# Editing a nanobody against ribonuclease P protein

The target was the ribonuclease P protein component from Actinomycetota.

Target sequence: MIGRLGTRGDFDALRRHGQRARSGPLQLQFLASVSTPRSTRVGYAIGRSVGNAVIRNRTRRRLRSIMTDLSSSESLLPCGDYLIRVQPAASQATFTELKDWTQTMLSDLKARS

Starting nanobody, numbered sequentially along the chain: QVQLVESGGGLVQPGGSLRLSCVASGFTFSRSSDNWFRQAPGKEREFVAGVGAFGRNTYYADSVKGRFTVSRDDAKNTVYLQMNSLKPEDTGVYYCKRLEPKTGRQLWGQGTQVTVSS

In silico complex, binder last:
Amino acid sequence: MIGRLGTRGDFDALRRHGQRARSGPLQLQFLASVSTPRSTRVGYAIGRSVGNAVIRNRTRRRLRSIMTDLSSSESLLPCGDYLIRVQPAASQATFTELKDWTQTMLSDLKARS
Amino acid sequence: QVQLVESGGGLVQPGGSLRLSCVASGFTFSRSSDNWFRQAPGKEREFVAGVGAFGRNTYYADSVKGRFTVSRDDAKNTVYLQMNSLKPEDTGVYYCKRLEPKTGRQLWGQGTQVTVSS
């Protein structure tokens, strides 16, 4: 199951050591889990420039649904910490677009590892 | 300059079928998703169906699931919407939407009218 990113240290580790990818209005930082038991945790950075609270919450829910769907396939969502940063254009995207961008970023990370 | 042109709309009786096409001119958009929207008079534009890059995912609004099928032919720069078992509530202007590959800018067609009436 997908957990939430926890501490300020987890965010700092992602910033300093995480792999990065971008697609459309989305950015992704990823740091693989090497500890046992392996876990997957996801954070969503959706600033006020994206929209009001209703818009930001809707965007977060849609991205969470996408990540949950992908988590059923280890080949698509390796265990580890993920931070998804969102630019304003994401609020106007269809679910199809958000999922395509997310899958593209994950594929780009896999190609580099 | 890239343009999107919808075609295939028309007048049809309830239960009938139509096939909409959206042709992109200019550049090939194989690496982005294609989406269909519709707008009934006095209502906001609403999502109908979408297909992901390379055809990898399809999505439908609940109101059209089982009746509509979205597909794409990348060789022809065309996305299709097959609409079966049409109902009067499907009436509206149908638009296609794509993303420009390099800029991410949203491109919209001018729309094609679909009217379902007895």

All structures and binding outcomes here were computed, and none was measured.

## Trial 1: R56F

The binder's R56 sat in CDR2, with no definable contacts because the starting design could not be placed reliably on the target. Applied to this binder, R56F was predicted to be highly beneficial for binding, and the variant became the working design.

The nanobody now settled against the helix following target T94. F56 itself made no consistent contact, so the interface did not explain the gain directly. Removing a positive charge or reshaping CDR2 may have helped.

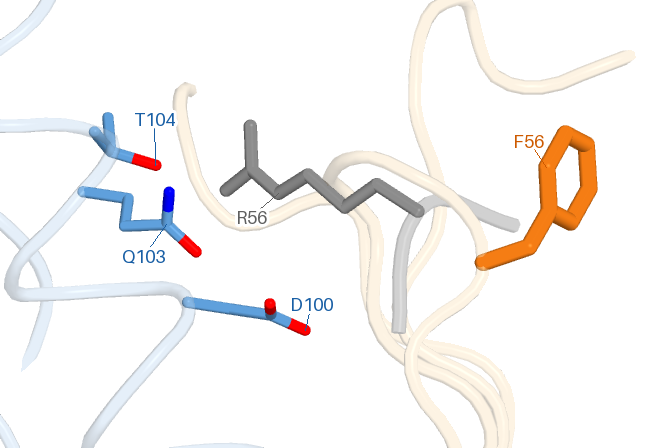
R56F near target D100, Q103 and T104, with the old side chain gray, the new one orange and target residues blue. Dashes in these pictures mark polar contacts in a single prediction; the description keeps to bonds found in a majority of the models.

## Trial 2: S32N/F54Y/P101L

In the binder, S32 (CDR1) had no lasting contact, while F54 (CDR2) lay against target D100, Q103 and T104. P101 (CDR3) rested on target D100 and hydrogen-bonded through its backbone to target S23.

The modelled variant probably bound much worse and had no reliable placement. Tyrosine's added hydroxyl might have fitted poorly against the helix, but no edit could be singled out.

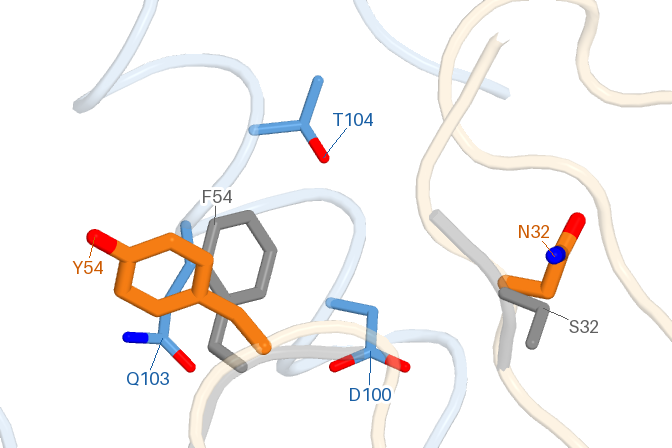
F54Y and S32N with target D100, Q103 and T104.

## Trial 3: F54E

This edit replaced only the binder ring covering target D100, Q103 and T104. Versus the working design, F54E was predicted to bind far worse.

No dependable complex emerged. Glutamate gave up a broad aromatic surface and would have put a negative charge beside target D100, either of which could explain the loss.

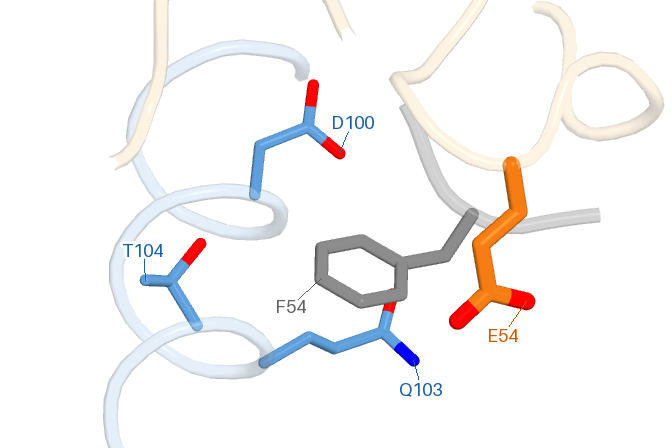
F54E with target D100, Q103 and T104.

## Trial 4: D34N/N57R/P101F

Binder D34 (CDR1) made no consistent contact, N57 (CDR2) grazed target K99, and P101 met target S23 and D100. The variant was expected to bind much worse.

Its position on the target was uncertain. Arginine could have been repelled by target K99, and D34N also made the binder more positive, although neither effect was separated from the loss of proline.

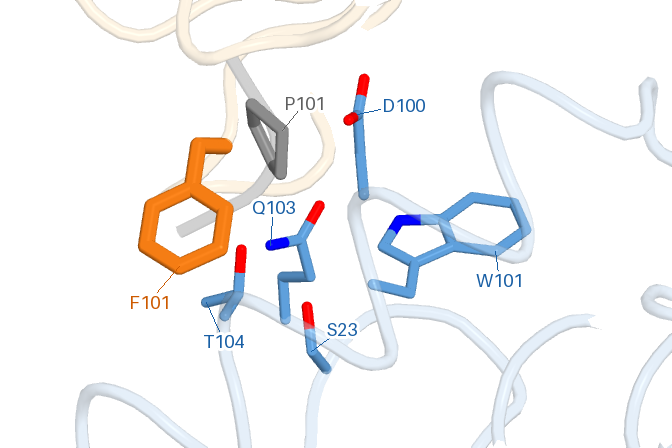
P101F with target S23, D100 and W101.

## Trial 5: S33H/N35T/P101K

In the binder's CDR1, S33 hydrogen-bonded to target D100, and N35 to target T94 and T96. P101 also leaned on target D100. Together, these edits were predicted to be strongly detrimental to binding.

The model no longer settled on a pose. Histidine is bulkier than serine and threonine shorter than asparagine, so the CDR1 hydrogen bonds may have been disrupted, with P101K's share unknown.

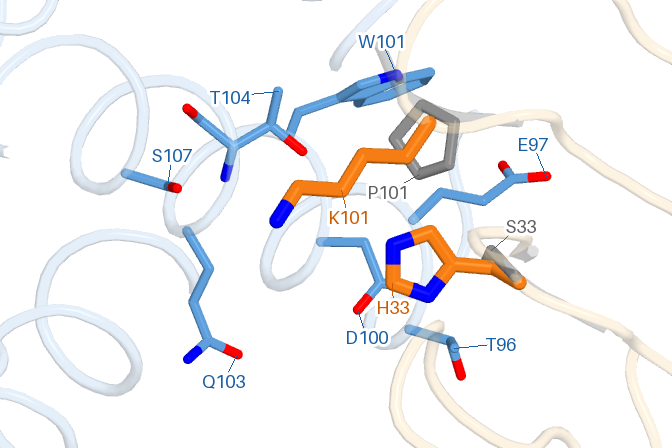
S33H and P101K with target T96, E97, D100 and W101.

## Trial 6: S33G/V51L/F54M

Binder S33 and F54 both contacted target D100, and V51 (CDR2) only brushed target T96. By prediction, the variant probably bound far worse.

It could not be placed with confidence. Glycine removed a hydrogen-bonding hydroxyl, and methionine replaced a flat ring with a flexible chain. Either could have loosened the hold around target D100.

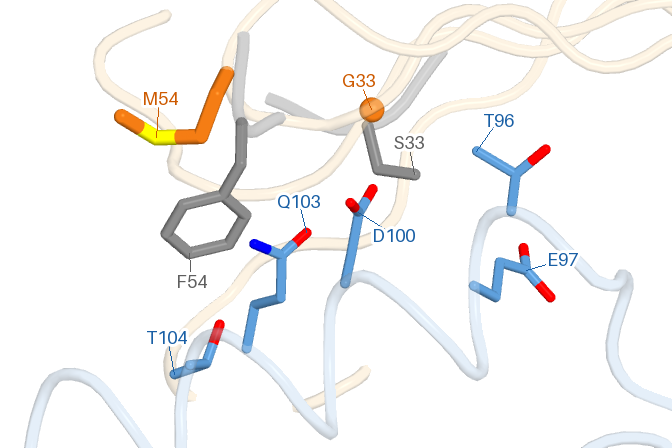
F54M and S33G with target D100, Q103 and T104.

## Trial 7: G50D/G52W/F54L

In the binder's CDR2, G50 skimmed target T96, G52 skimmed target T96 and D100, and F54 covered the helix farther along. Versus the working design, the variant was computed to bind much worse.

No clear pose remained. Glycines lying this close to a helix may leave little room for side chains, particularly tryptophan, though the smaller F54L could also have contributed.

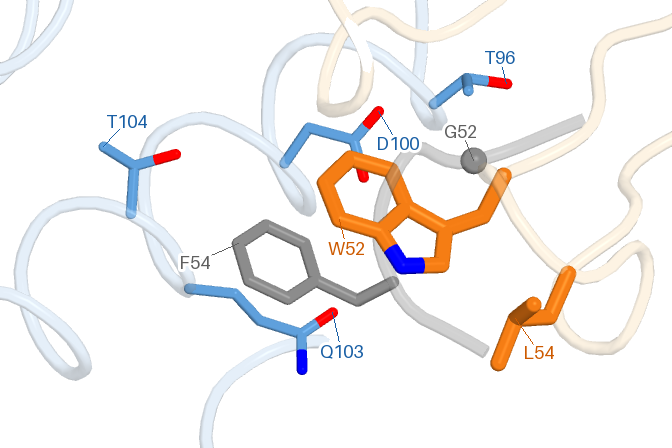
G52W and F54L with target T96, D100, Q103 and T104.

## Trial 8: G52F/Y59Q/L99I

Binder G52 lay close to target T96 and D100. Y59 (CDR2) packed against target F95, T96 and K99, hydrogen-bonding to the lysine, and L99 (CDR3) sat against target E97 and W101. The variant was predicted to bind far worse.

Its placement was unreliable. A large ring at binder position 52 again suggested crowding, but the other edits also altered packing residues.

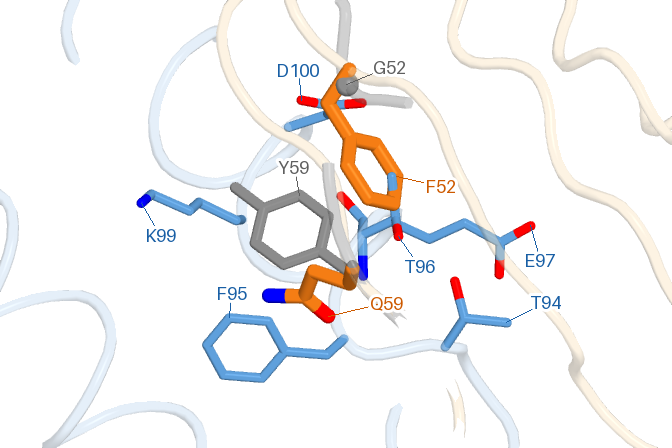
Y59Q and G52F with target F95, T96, K99 and D100.

## Trial 9: G50Q

Binder G50 made only glancing contact with target T96. Applied alone, G50Q was predicted to be very detrimental to binding.

The complex lost its defined arrangement. The glycine's light contact probably reflected a tight space, where having no side chain let the helix approach.

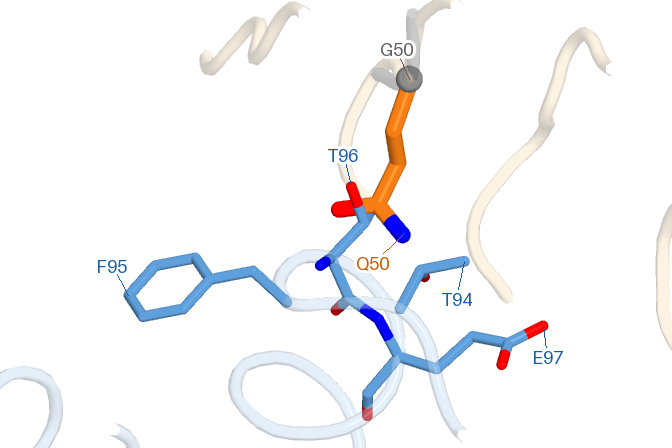
G50Q with target T94, F95, T96 and E97.

## Trial 10: N35D

Binder N35 packed against and hydrogen-bonded to target T94 and T96. The N35D variant probably bound much worse, according to the prediction, and lacked a trustworthy pose.

Aspartate nearly matches asparagine in shape, so chemistry was the likelier cause. It cannot donate hydrogen bonds as the amide does, and it would have brought a negative charge near target E97.

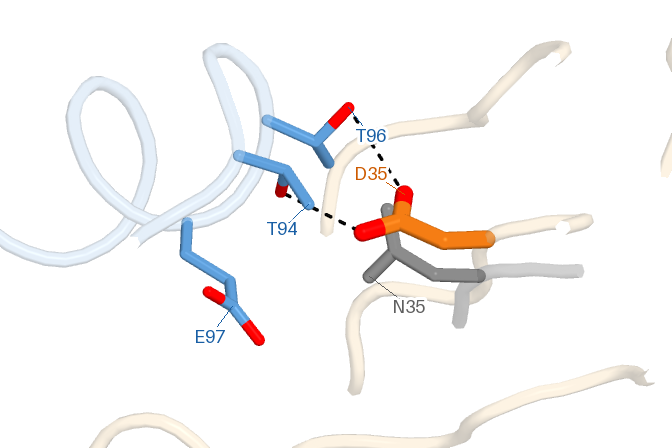
N35D with target T94, T96 and E97.

## Trial 11: S33Y

Binder S33 nestled against target D100 and hydrogen-bonded to it. Versus the working design, S33Y was expected to bind far worse.

No reliable placement was found. Tyrosine kept a hydroxyl but carried it much farther out on a bulky ring. With the histidine and glycine variants, this suggested a need for a side chain both small and polar.

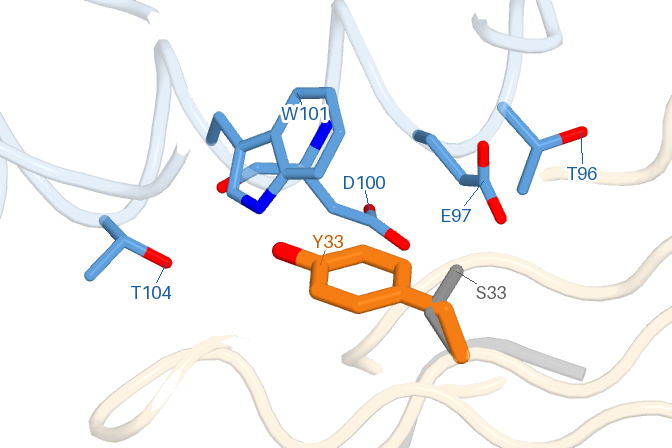
S33Y with target T96, E97 and D100.

## Trial 12: G52A/F54L/L99T

Binder G52 grazed target T96 and D100, F54 covered target D100, Q103 and T104, and L99 met target E97 and W101. The variant was predicted to bind worse, though it held a pose.

Binder A52 kept the glycine's light contacts, and T99 kept its packing while adding a hydrogen bond to target E97. Binder L54 made a backbone hydrogen bond to target D100 but packed only against Q103, and binder S33 and A53 stopped packing against that aspartate. Reduced coverage may have outweighed the new bonds. Because F54L still allowed a pose here, the glycine replacements became the stronger suspects in trial 7.

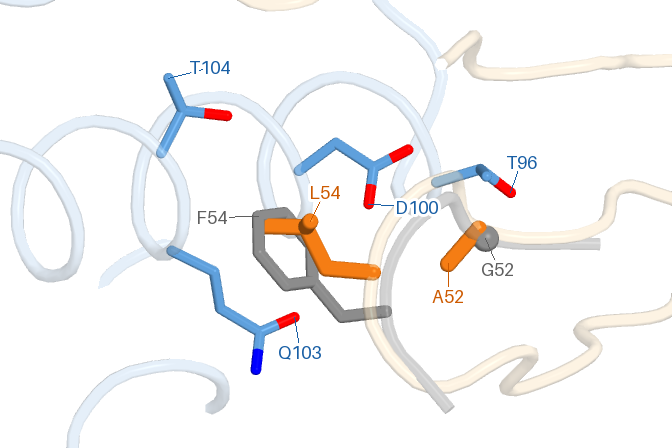
F54L and G52A with target T96, D100, Q103 and T104.

## Trial 13: F54Y/K102R/Q106V

Binder F54 rested on target D100, Q103 and T104. In CDR3, K102 formed a salt bridge with target D108, and Q106 had no persistent contact. These edits were predicted to be severely detrimental to binding.

The pose became uncertain, even though arginine preserved the charge. Sharing F54Y with trial 2 cast suspicion on that edit without isolating it.

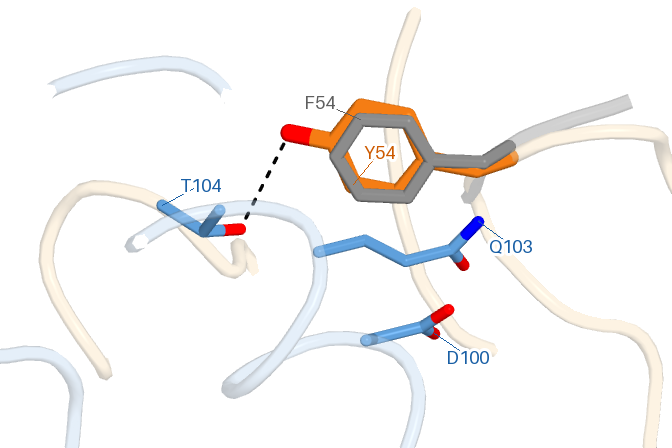
F54Y with target D100, Q103 and T104.

## Trial 14: G52S/N57T/Y59D

Binder G52 and N57 lightly touched the helix, the latter at target K99, while Y59 contacted target F95, T96 and K99. The modelled variant probably bound better and became the working design.

Binder T57 packed against and hydrogen-bonded to target K99, D59 packed only against target F95, and S52 kept the glycine's faint contacts. Binder S33 gained a hydrogen bond to target T96. Some packing was lost, by binder S33 and A53 on target D100 and by binder N35 on target T96. Threonine's hold on the lysine, or a negative charge nearby, might explain the gain, although binder D59 showed no salt bridge.

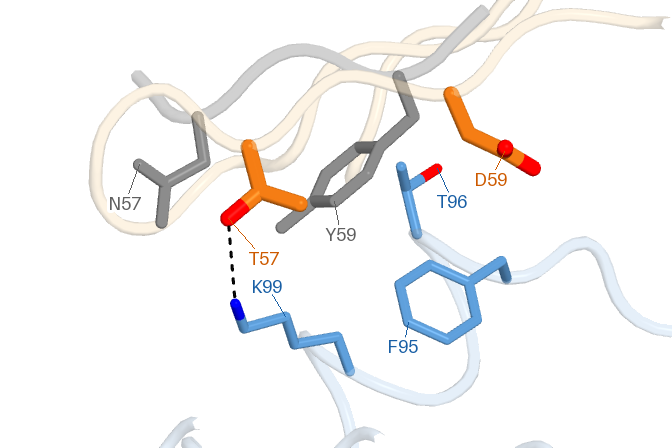
Y59D and N57T with target F95, T96 and K99.

## Trial 15: S32Y/T57S/D59Y

Binder S32 now brushed target D100, T57 held target K99, and D59 lay against target F95. Versus the working design, the variant was predicted to bind worse.

Binder Y32 and S57 made no steady contacts, while Y59 packed against target F95 and T96 and regained its hydrogen bond to K99. Binder S33, S52 and A53 gained contacts with target D100, but S33 lost its bond to target T96. The added contacts evidently did not compensate. Threonine's methyl group may have helped seat binder position 57 against the lysine, though this was not tested alone.

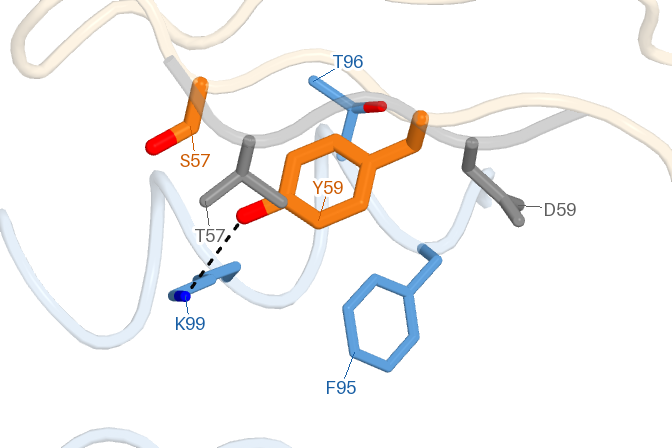
D59Y and T57S with target F95, T96 and K99.

## Trial 16: S32N/S52G/P101L

Binder S32 grazed target D100, S52 grazed target T96 and D100, and P101 no longer had a consistent contact. The variant was predicted to bind better and was carried forward.

Binder L101 packed against target D100, and S33 gained packing on target E97, while N32 and G52 kept the same light touches. Leucine's longer reach was a plausible contributor, but was not isolated. S32N and P101L had also appeared in trial 2, so that loss may have come from F54Y or from the earlier sequence background.

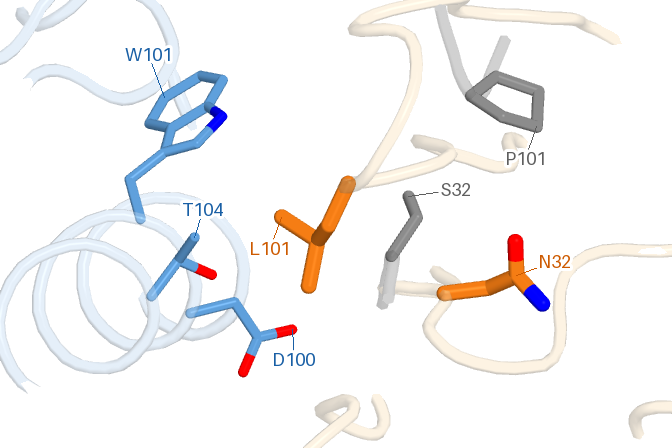
P101L and S32N with target D100, W101 and T104.

## The final design and what the predictions favored

The best design combined S32N/R56F/N57T/Y59D/P101L, with glycine restored at position 52. It had a confidently modelled interface and was predicted to bind far better than the start.

Final sequence: QVQLVESGGGLVQPGGSLRLSCVASGFTFSRNSDNWFRQAPGKEREFVAGVGAFGFTTDYADSVKGRFTVSRDDAKNTVYLQMNSLKPEDTGVYYCKRLELKTGRQLWGQGTQVTVSS

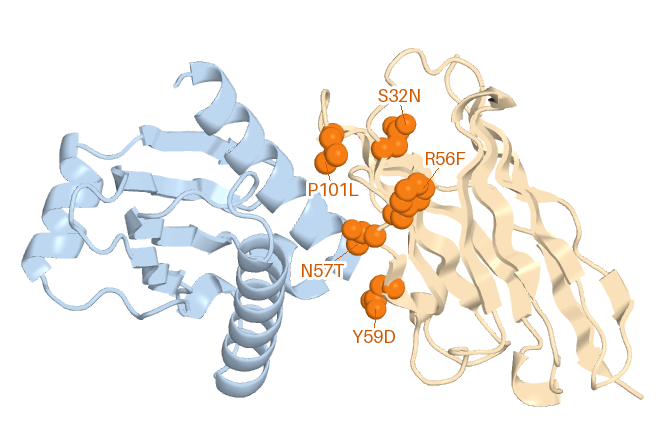
The final complex, with the target pale blue, the binder pale orange and side chains differing from the start as orange spheres.

The predictions favored a close fit along the target from T94 to T104. Small polar binder residues supplied hydrogen bonds: S33 to target T96 and D100, and the neutral amide of N35 to target T94 and T96. The backbone of binder A53 also bonded to target D100, and binder K97 supplied a positive charge for a salt bridge with target E97.

Aromatic and aliphatic side chains surrounded these bonds. Binder F54 covered target D100 and Q103, L99 met target E97 and W101, L101 rested on target D100, and framework F37 and F47 packed against target T94. Binder T57 against target K99 and D59 against target F95 were favored as part of a combined change. Phenylalanine was strongly preferred to arginine at binder position 56, despite making no steady contact.

The predictions argued for keeping glycine at binder position 50 and a very small residue at 52. They disfavored bulk at 33, an acid at 35 or 54, and every variant tried that replaced F54.